# A minibinder against a bacterial transcription initiation protein

A phenylalanine projecting from a β-strand marked the modelled binding site on this bacterial transcription initiation protein. Beside it lay a glycine-rich patch of sheet and a helix bearing both nonpolar and charged side chains.

Target sequence, possibly a single domain: MTKYLISFPSAAMQVPANEMEAVSEDSHAAIRQAKEAGVYVFGGGIDESVPPVLVSADGTTAQGGYPWAPPINGGFAVFEVPTREEAIAWAARLARACRCDQELRVFGFDPES

Starting minibinder, 78 residues: DAEKLLNRYARIMIFVPMGGGDFDNEELKKEKKKLRKVFKEFLKLYLNGEVTEESEKKFEEVLDEFQKKMREAREEER

Folding the sequences together gives this model.
Amino acid sequence: MTKYLISFPSAAMQVPANEMEAVSEDSHAAIRQAKEAGVYVFGGGIDESVPPVLVSADGTTAQGGYPWAPPINGGFAVFEVPTREEAIAWAARLARACRCDQELRVFGFDPES
Amino acid sequence: DAEKLLNRYARIMIFVPMGGGDFDNEELKKEKKKLRKVFKEFLKLYLNGEVTEESEKKFEEVLDEFQKKMREAREEER
Repeated sequence: MTKYLISFPSAAMQVPANEMEAVSEDSHAAIRQAKEAGVYVFGGGIDESVPPVLVSADGTTAQGGYPWAPPINGGFAVFEVPTREEAIAWAARLARACRCDQELRVFGFDPES
Repeated sequence: DAEKLLNRYARIMIFVPMGGGDFDNEELKKEKKKLRKVFKEFLKLYLNGEVTEESEKKFEEVLDEFQKKMREAREEER
């Protein structure tokens, strides 16, 4: 079993206002199906109403993320499946449900996790 | 800023399903239905070009309240 990150940035989602309810329903159904199949680990949307901070080792914070890195936003889900082919199939289901392409990344294996 | 409010709604109602957490909370389900109702009212105005400052304020207040309750529900599950 391998963990995969399936995600899309906020700007990739360009849903007309009159289609938002259908996309919401389809997205809920896709995640529900993933939970029922036992492959959903966790996920969510980045809450952009809470700005990011950089946290130092002593616990102090600075406003914002790394200025040279692209911002992290959008929707994210972690799936655990046996094969990359299955991960691609789930990503395609999410792409259809969300009406936007999904980025698929693989987490490195770490036996201590 | 009707389009910004609609984008906020989409982020809540489409991105949050990726998280799945609010599906298990009956109070959030009730609040989500309230948000959908206000959205449908706002959508009618938006599609007819009849959005007012008052209608934007009402939609924004319900969006703000839902996000607040979602944050509170996450804190209660610690």

Nothing was measured: all structures and effects on binding were computed. The binder's first helix lay across target F8 and its neighbours, the second ran alongside target A17 to H28, and the third reached target D47. Each mutant was made from the best design so far and compared with it.

## The sheet and the helix beside it

The swap M18I, near the end of the binder's first helix, was predicted to be neutral and was not kept. Methionine had rested against target F8, G44, G75, F76 and A77, whereas isoleucine held only the backbone hydrogen bond to target Y40. The contacts did not explain why losing that packing cost so little.

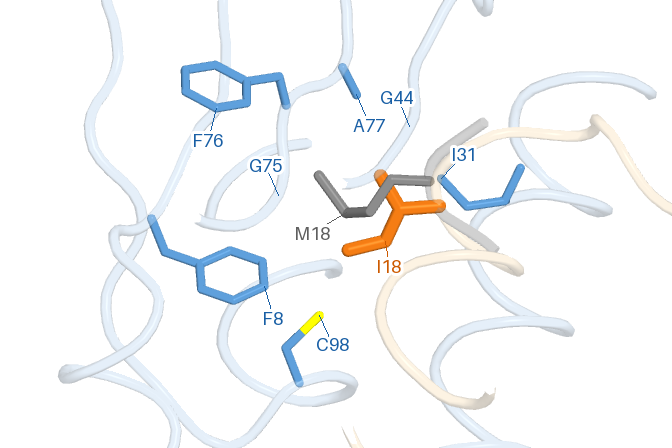
M18I near target F8, G44 and F76, with the old side chain in gray, the new one in orange and target residues in blue. The close-ups each come from a single predicted structure, whose polar contacts are dashed; the text goes by what most predictions agree on, which may be fewer bonds.

With N7Q, P17A and D22E together, computed binding went up. Binder Q7 gained a hydrogen bond to the backbone of target V15, and the alanine touched target S27 as well as H28, which proline had already reached. Binder loop position 22 made no lasting contact before or after. Either new contact may have helped, but no swap was isolated. All three were carried forward.

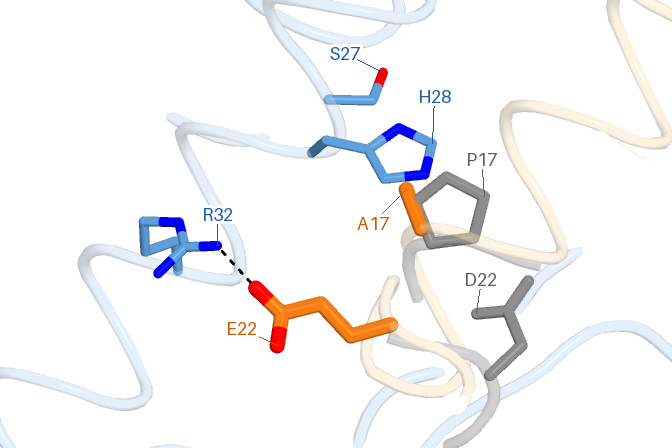
P17A and D22E with target S27, H28 and R32.

Predicted binding was sharply reduced by A10T with R11D, and both were dropped. Threonine added target V15 to alanine's contact with target M20, and aspartate touched target M13 as arginine had. Elsewhere, binder Y9 lost its hydrogen bond to target E21. Reversing a charge near the target's acidic D47 and E48, or placing a hydroxyl among nonpolar side chains, could have been responsible.

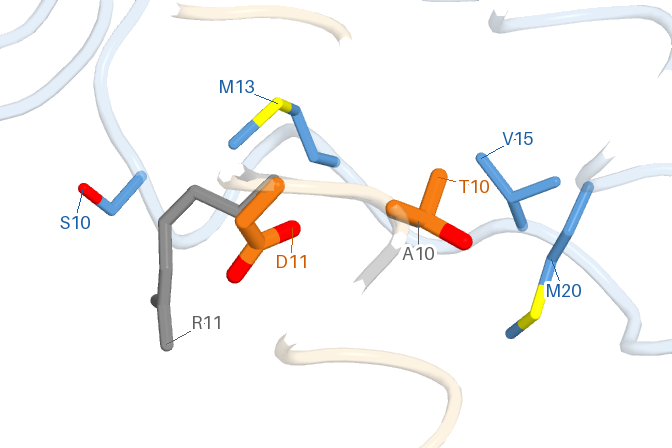
A10T and R11D with target S10, M13, V15 and M20.

M18L alone left predicted binding essentially unchanged, so methionine stayed. Leucine kept the contacts with target F8, G44, F76 and Y40, exchanged target A77 for G75, and lost a backbone hydrogen bond to target G44. The sheet seemed to accept either of these similarly sized hydrophobic residues.

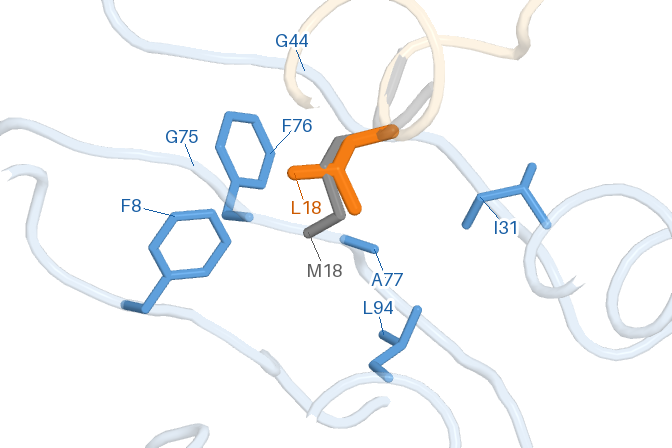
M18L with target F8, G44, G75, F76 and A77.

A mutant combining F15W, A17H and Y46H was expected to hurt binding and was set aside. Tryptophan covered the same target residues as phenylalanine: F8, G45, G74 and G75. Binder H17 formed hydrogen bonds to target S24, but binder K32 lost its bond to target H28, and binder H46 only grazed target A17, where tyrosine had packed. The new polar contacts apparently did not make up for the other changes.

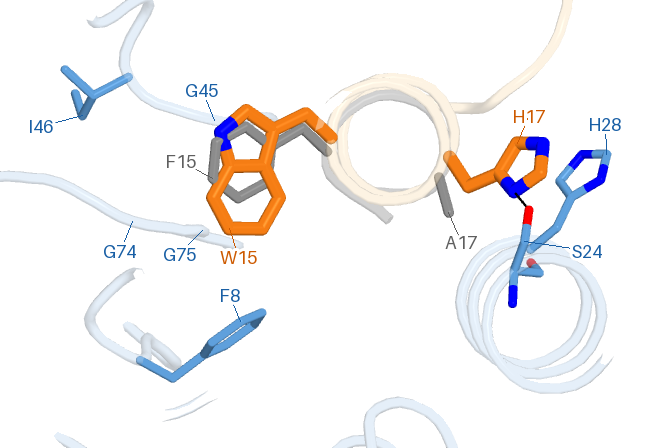
F15W and A17H with target F8, S24, H28, G45 and G75.

## The hollow beside target F8 and the rim at target A17

I14K with F39N was predicted to be strongly deleterious and was discarded. Isoleucine had nestled against target F8, M13 and V23, while phenylalanine, on the second helix, had covered target M20 and E21. The mutant could not be placed reliably on the target, so its contacts were unknown. Putting a charge and an amide at two hydrophobic contacts was a plausible cause.

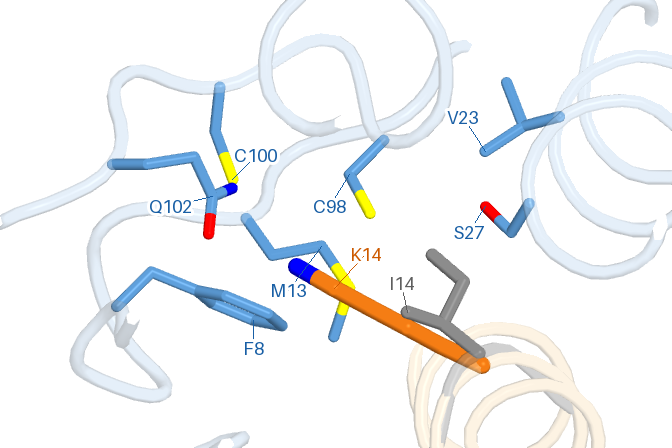
I14K laid onto the earlier design's pose, with target F8, M13, V23 and S27.

Computed binding went down steeply with L43W alone, so leucine was retained. It had touched target A17, and tryptophan reached target N18 too. However, binder Y46 came away from target A17, and distant backbone hydrogen bonds from binder M18 and G20 to target G44 and Y40 disappeared. The large ring may have shifted the way the whole binder sat.

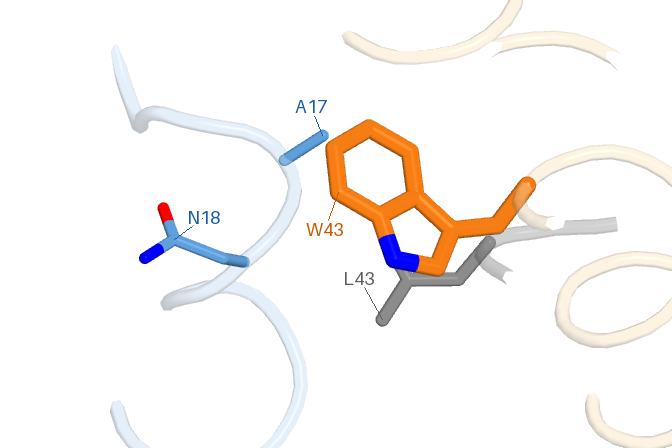
L43W with target A17 and N18.

The pair R36Q and L43F was predicted to impair binding severely and was not adopted. Glutamine gave up arginine's salt bridge to target E21. Phenylalanine, like tryptophan, spread onto target N18, and binder Y46 again lost target A17. That repetition suggested a poor fit for aromatic rings at binder position 43, although the missing charge pair could also have mattered.

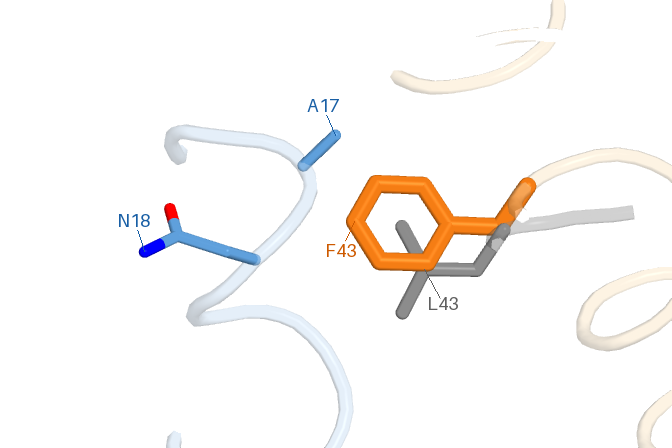
L43F with target A17 and N18.

Together, Y9F, I14S and F15Y greatly reduced predicted binding, and none was kept. Removing the hydroxyl of binder Y9 removed its hydrogen bond to target E21. Serine still touched target M13 but no longer F8 or V23, while the new tyrosine matched the contacts of binder F15. The lost bond and the underfilled hollow were the likelier causes.

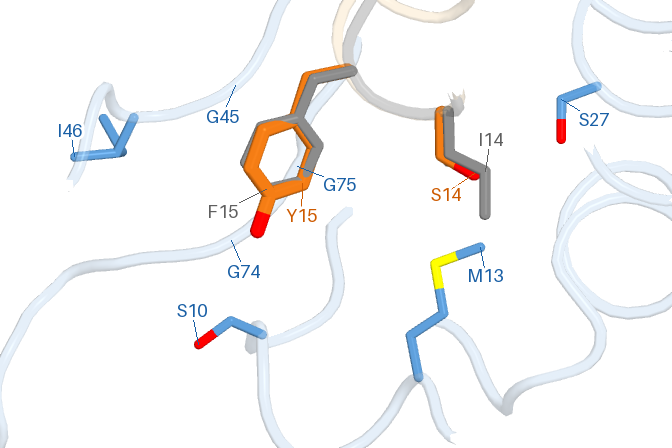
F15Y and I14S with target M13, S27, G45, G74 and G75.

For L6W with I14M, computed binding fell far below that of the best design so far, which stayed in place. Tryptophan added target A17 to leucine's contact with target M20. Methionine kept target F8 and M13 but left V23 for S27 and C98, and binder Y46 once more lost target A17. Both new side chains reached further, and either might have crowded the interface.

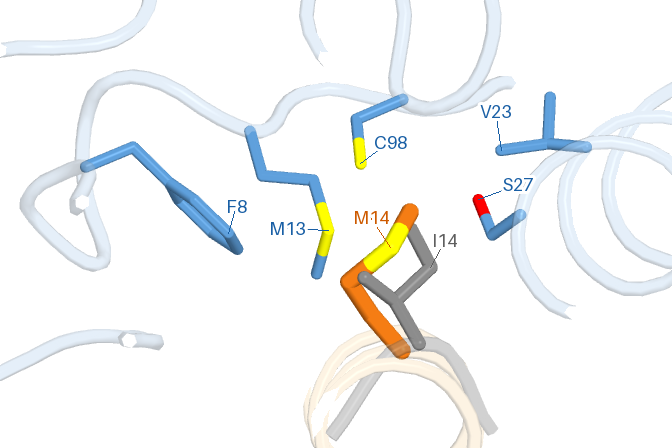
I14M with target F8, M13, V23, S27 and C98.

I14V with M18L was predicted to improve binding, and this mutant became the best design so far. Valine kept target F8 and M13 and traded V23 for S27. Leucine lay on the sheet and also reached target I31, while binder R71 replaced R74 in the salt bridge to target D47. Because M18L alone had been neutral in the same background, the gain probably came from valine or from the pairing. A shorter, still hydrophobic side chain may have let the helix settle more comfortably.

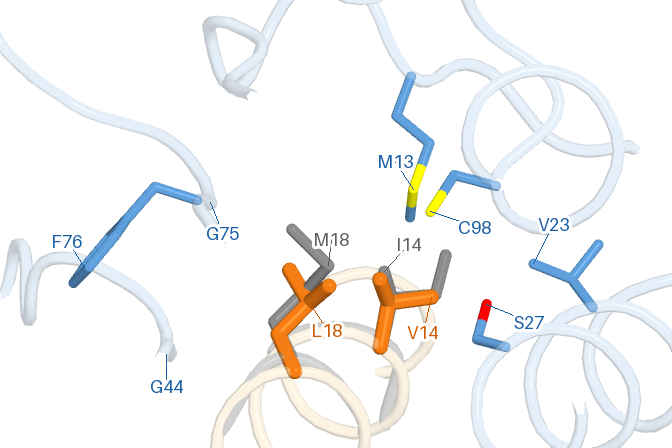
M18L and I14V with target M13, V23, S27, G44 and F76.

## The surface around target M20 and E21

The swaps Y9V, L18M and F39Y were expected to hurt binding badly and went no further. Valine lost tyrosine's hydrogen bond to target E21, and binder Y39 touched target M20 but no longer E21. Methionine returned to the sheet without leucine's contact with target I31. Since methionine had been tolerated earlier, the losses at target E21 looked the likelier cause, though undoing the pairing with binder V14 could have contributed.

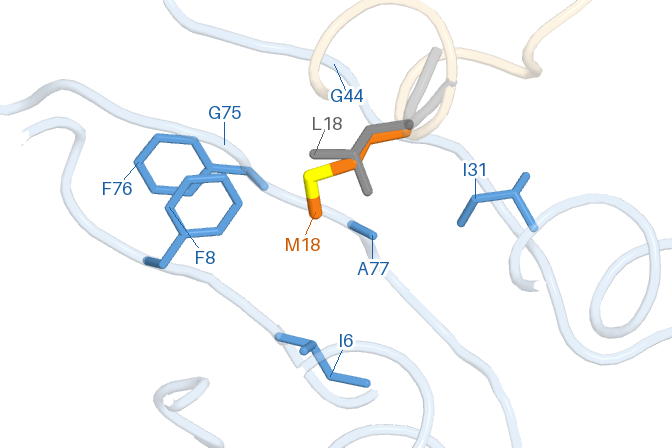
L18M with target F8, I31, G44, F76 and A77.

Y9M, M13P and Y46E brought a large drop in computed binding and were rejected. The original residues had contacted target E21, S24 and A17, respectively, but no trustworthy arrangement emerged for the mutant complex. Proline lacks the backbone hydrogen-bond donor needed in mid-helix, so it may have distorted the first helix. Its effect could not be separated from the loss of both tyrosines.

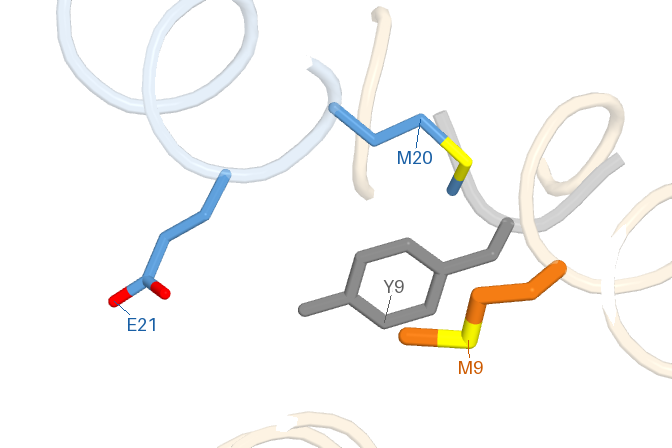
Y9M with target M20 and E21.

The single swap A10L was predicted to be beneficial and was carried forward. Alanine had reached only target M20, whereas leucine fitted among target M13, V15, M20 and V23. It probably filled a nonpolar space that alanine had left open and that the smaller, more polar threonine had not matched. Elsewhere, binder R11 left target M13 and binder L47 met target N18.

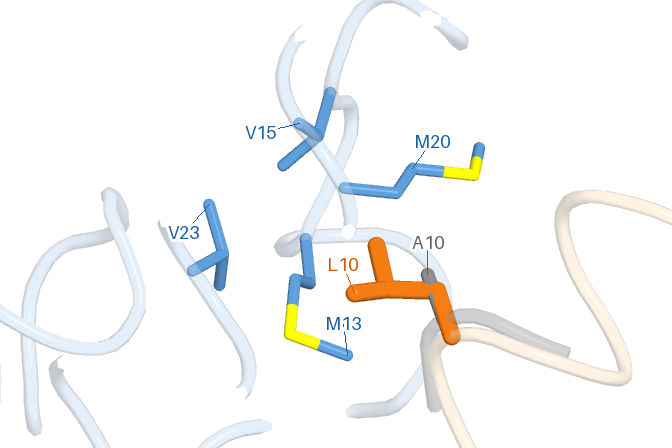
A10L with target M13, V15, M20 and V23.

## Target N18, the glycine patch and H28

Predicted binding was about the same after L47E, and the swap was not kept. Leucine had leaned on target N18, which glutamate merely brushed. That peripheral contact seemed to contribute little.

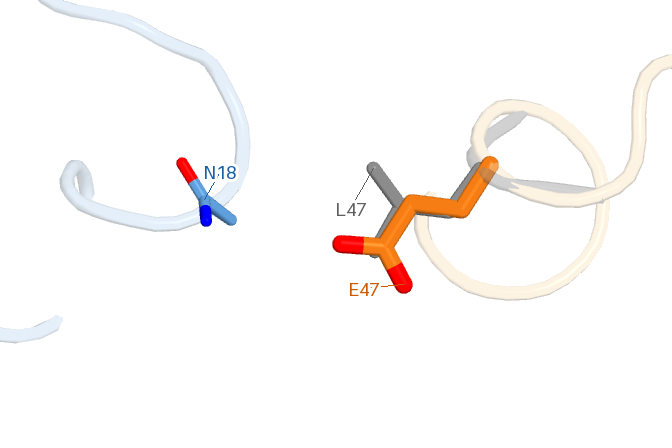
L47E with target N18.

The mutant carrying F15G, G19A and K32Y was predicted to be neutral, leaving the best design so far as it was. Glycine gave up the ring's packing against target F8, G45, G74 and G75, and tyrosine lost lysine's hydrogen bond to target H28. In exchange, binder A19 made a backbone hydrogen bond to target Y40, and binder R11 paired with target E48. These gains may have compensated, but the contacts did not fully explain the tolerance for losing a whole ring.

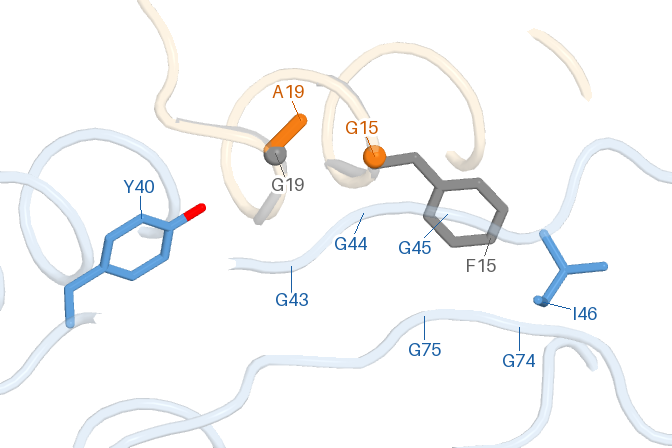
F15G and G19A with target Y40, G44, G45, G74 and G75.

With A17I, computed binding went down, so alanine stayed. Isoleucine added target S24 and I31 to alanine's contacts with target S27 and H28. Meanwhile, binder Y9, V14 and L18 lost their respective contacts with target E21, S27 and F76. The extra bulk probably propped the helix away from the target, a reading consistent with the earlier mutants containing P17A and A17H.

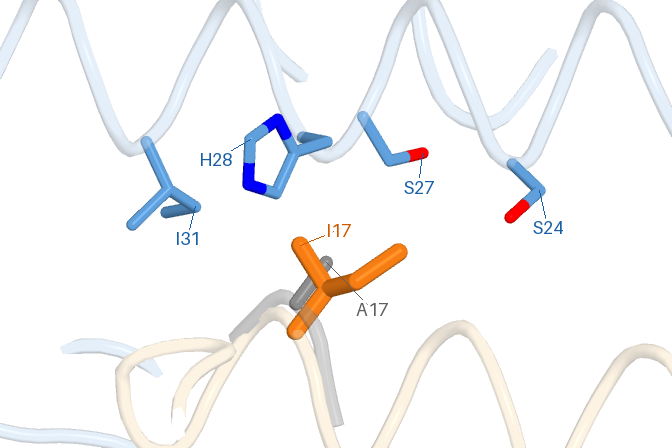
A17I with target S24, S27, H28 and I31.

## The whole interface

The best design overall was the A10L mutant, which also carried N7Q, I14V, P17A, M18L and D22E. Its predicted binding was greatly improved over the start, and its interface was modelled with confidence.

Final sequence: DAEKLLQRYLRIMVFVALGGGEFDNEELKKEKKKLRKVFKEFLKLYLNGEVTEESEKKFEEVLDEFQKKMREAREEER

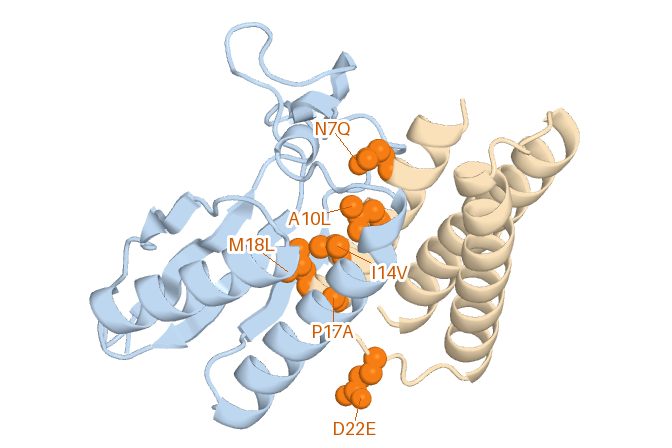
The final complex, with the target in pale blue, the binder in pale orange and side chains that differ from the start as orange spheres.

The predictions favored a first helix with closely sized nonpolar side chains: leucine at binder position 10 for the patch around target M20, valine at 14 beside target M13, and alanine at 17 against target S27 and H28. Binder position 18, over target F8 and the sheet, tolerated methionine, isoleucine or leucine, with leucine in the best design. Around this core, the favored designs kept binder Y9 and R36 bonded to target E21, binder F39 over target M20, and binder L43 and Y46 against target A17, although of these only L43 was changed alone. Binder L47 appeared replaceable, as did F15 and K32 in one combination.

The clearest things to avoid were extra bulk at binder position 17 and an aromatic ring at 43. Combined swaps also argued, less directly, against a polar or long side chain at binder position 14, an acid at 11, proline in the middle of the first helix, and any loss of the binder's hold on target E21.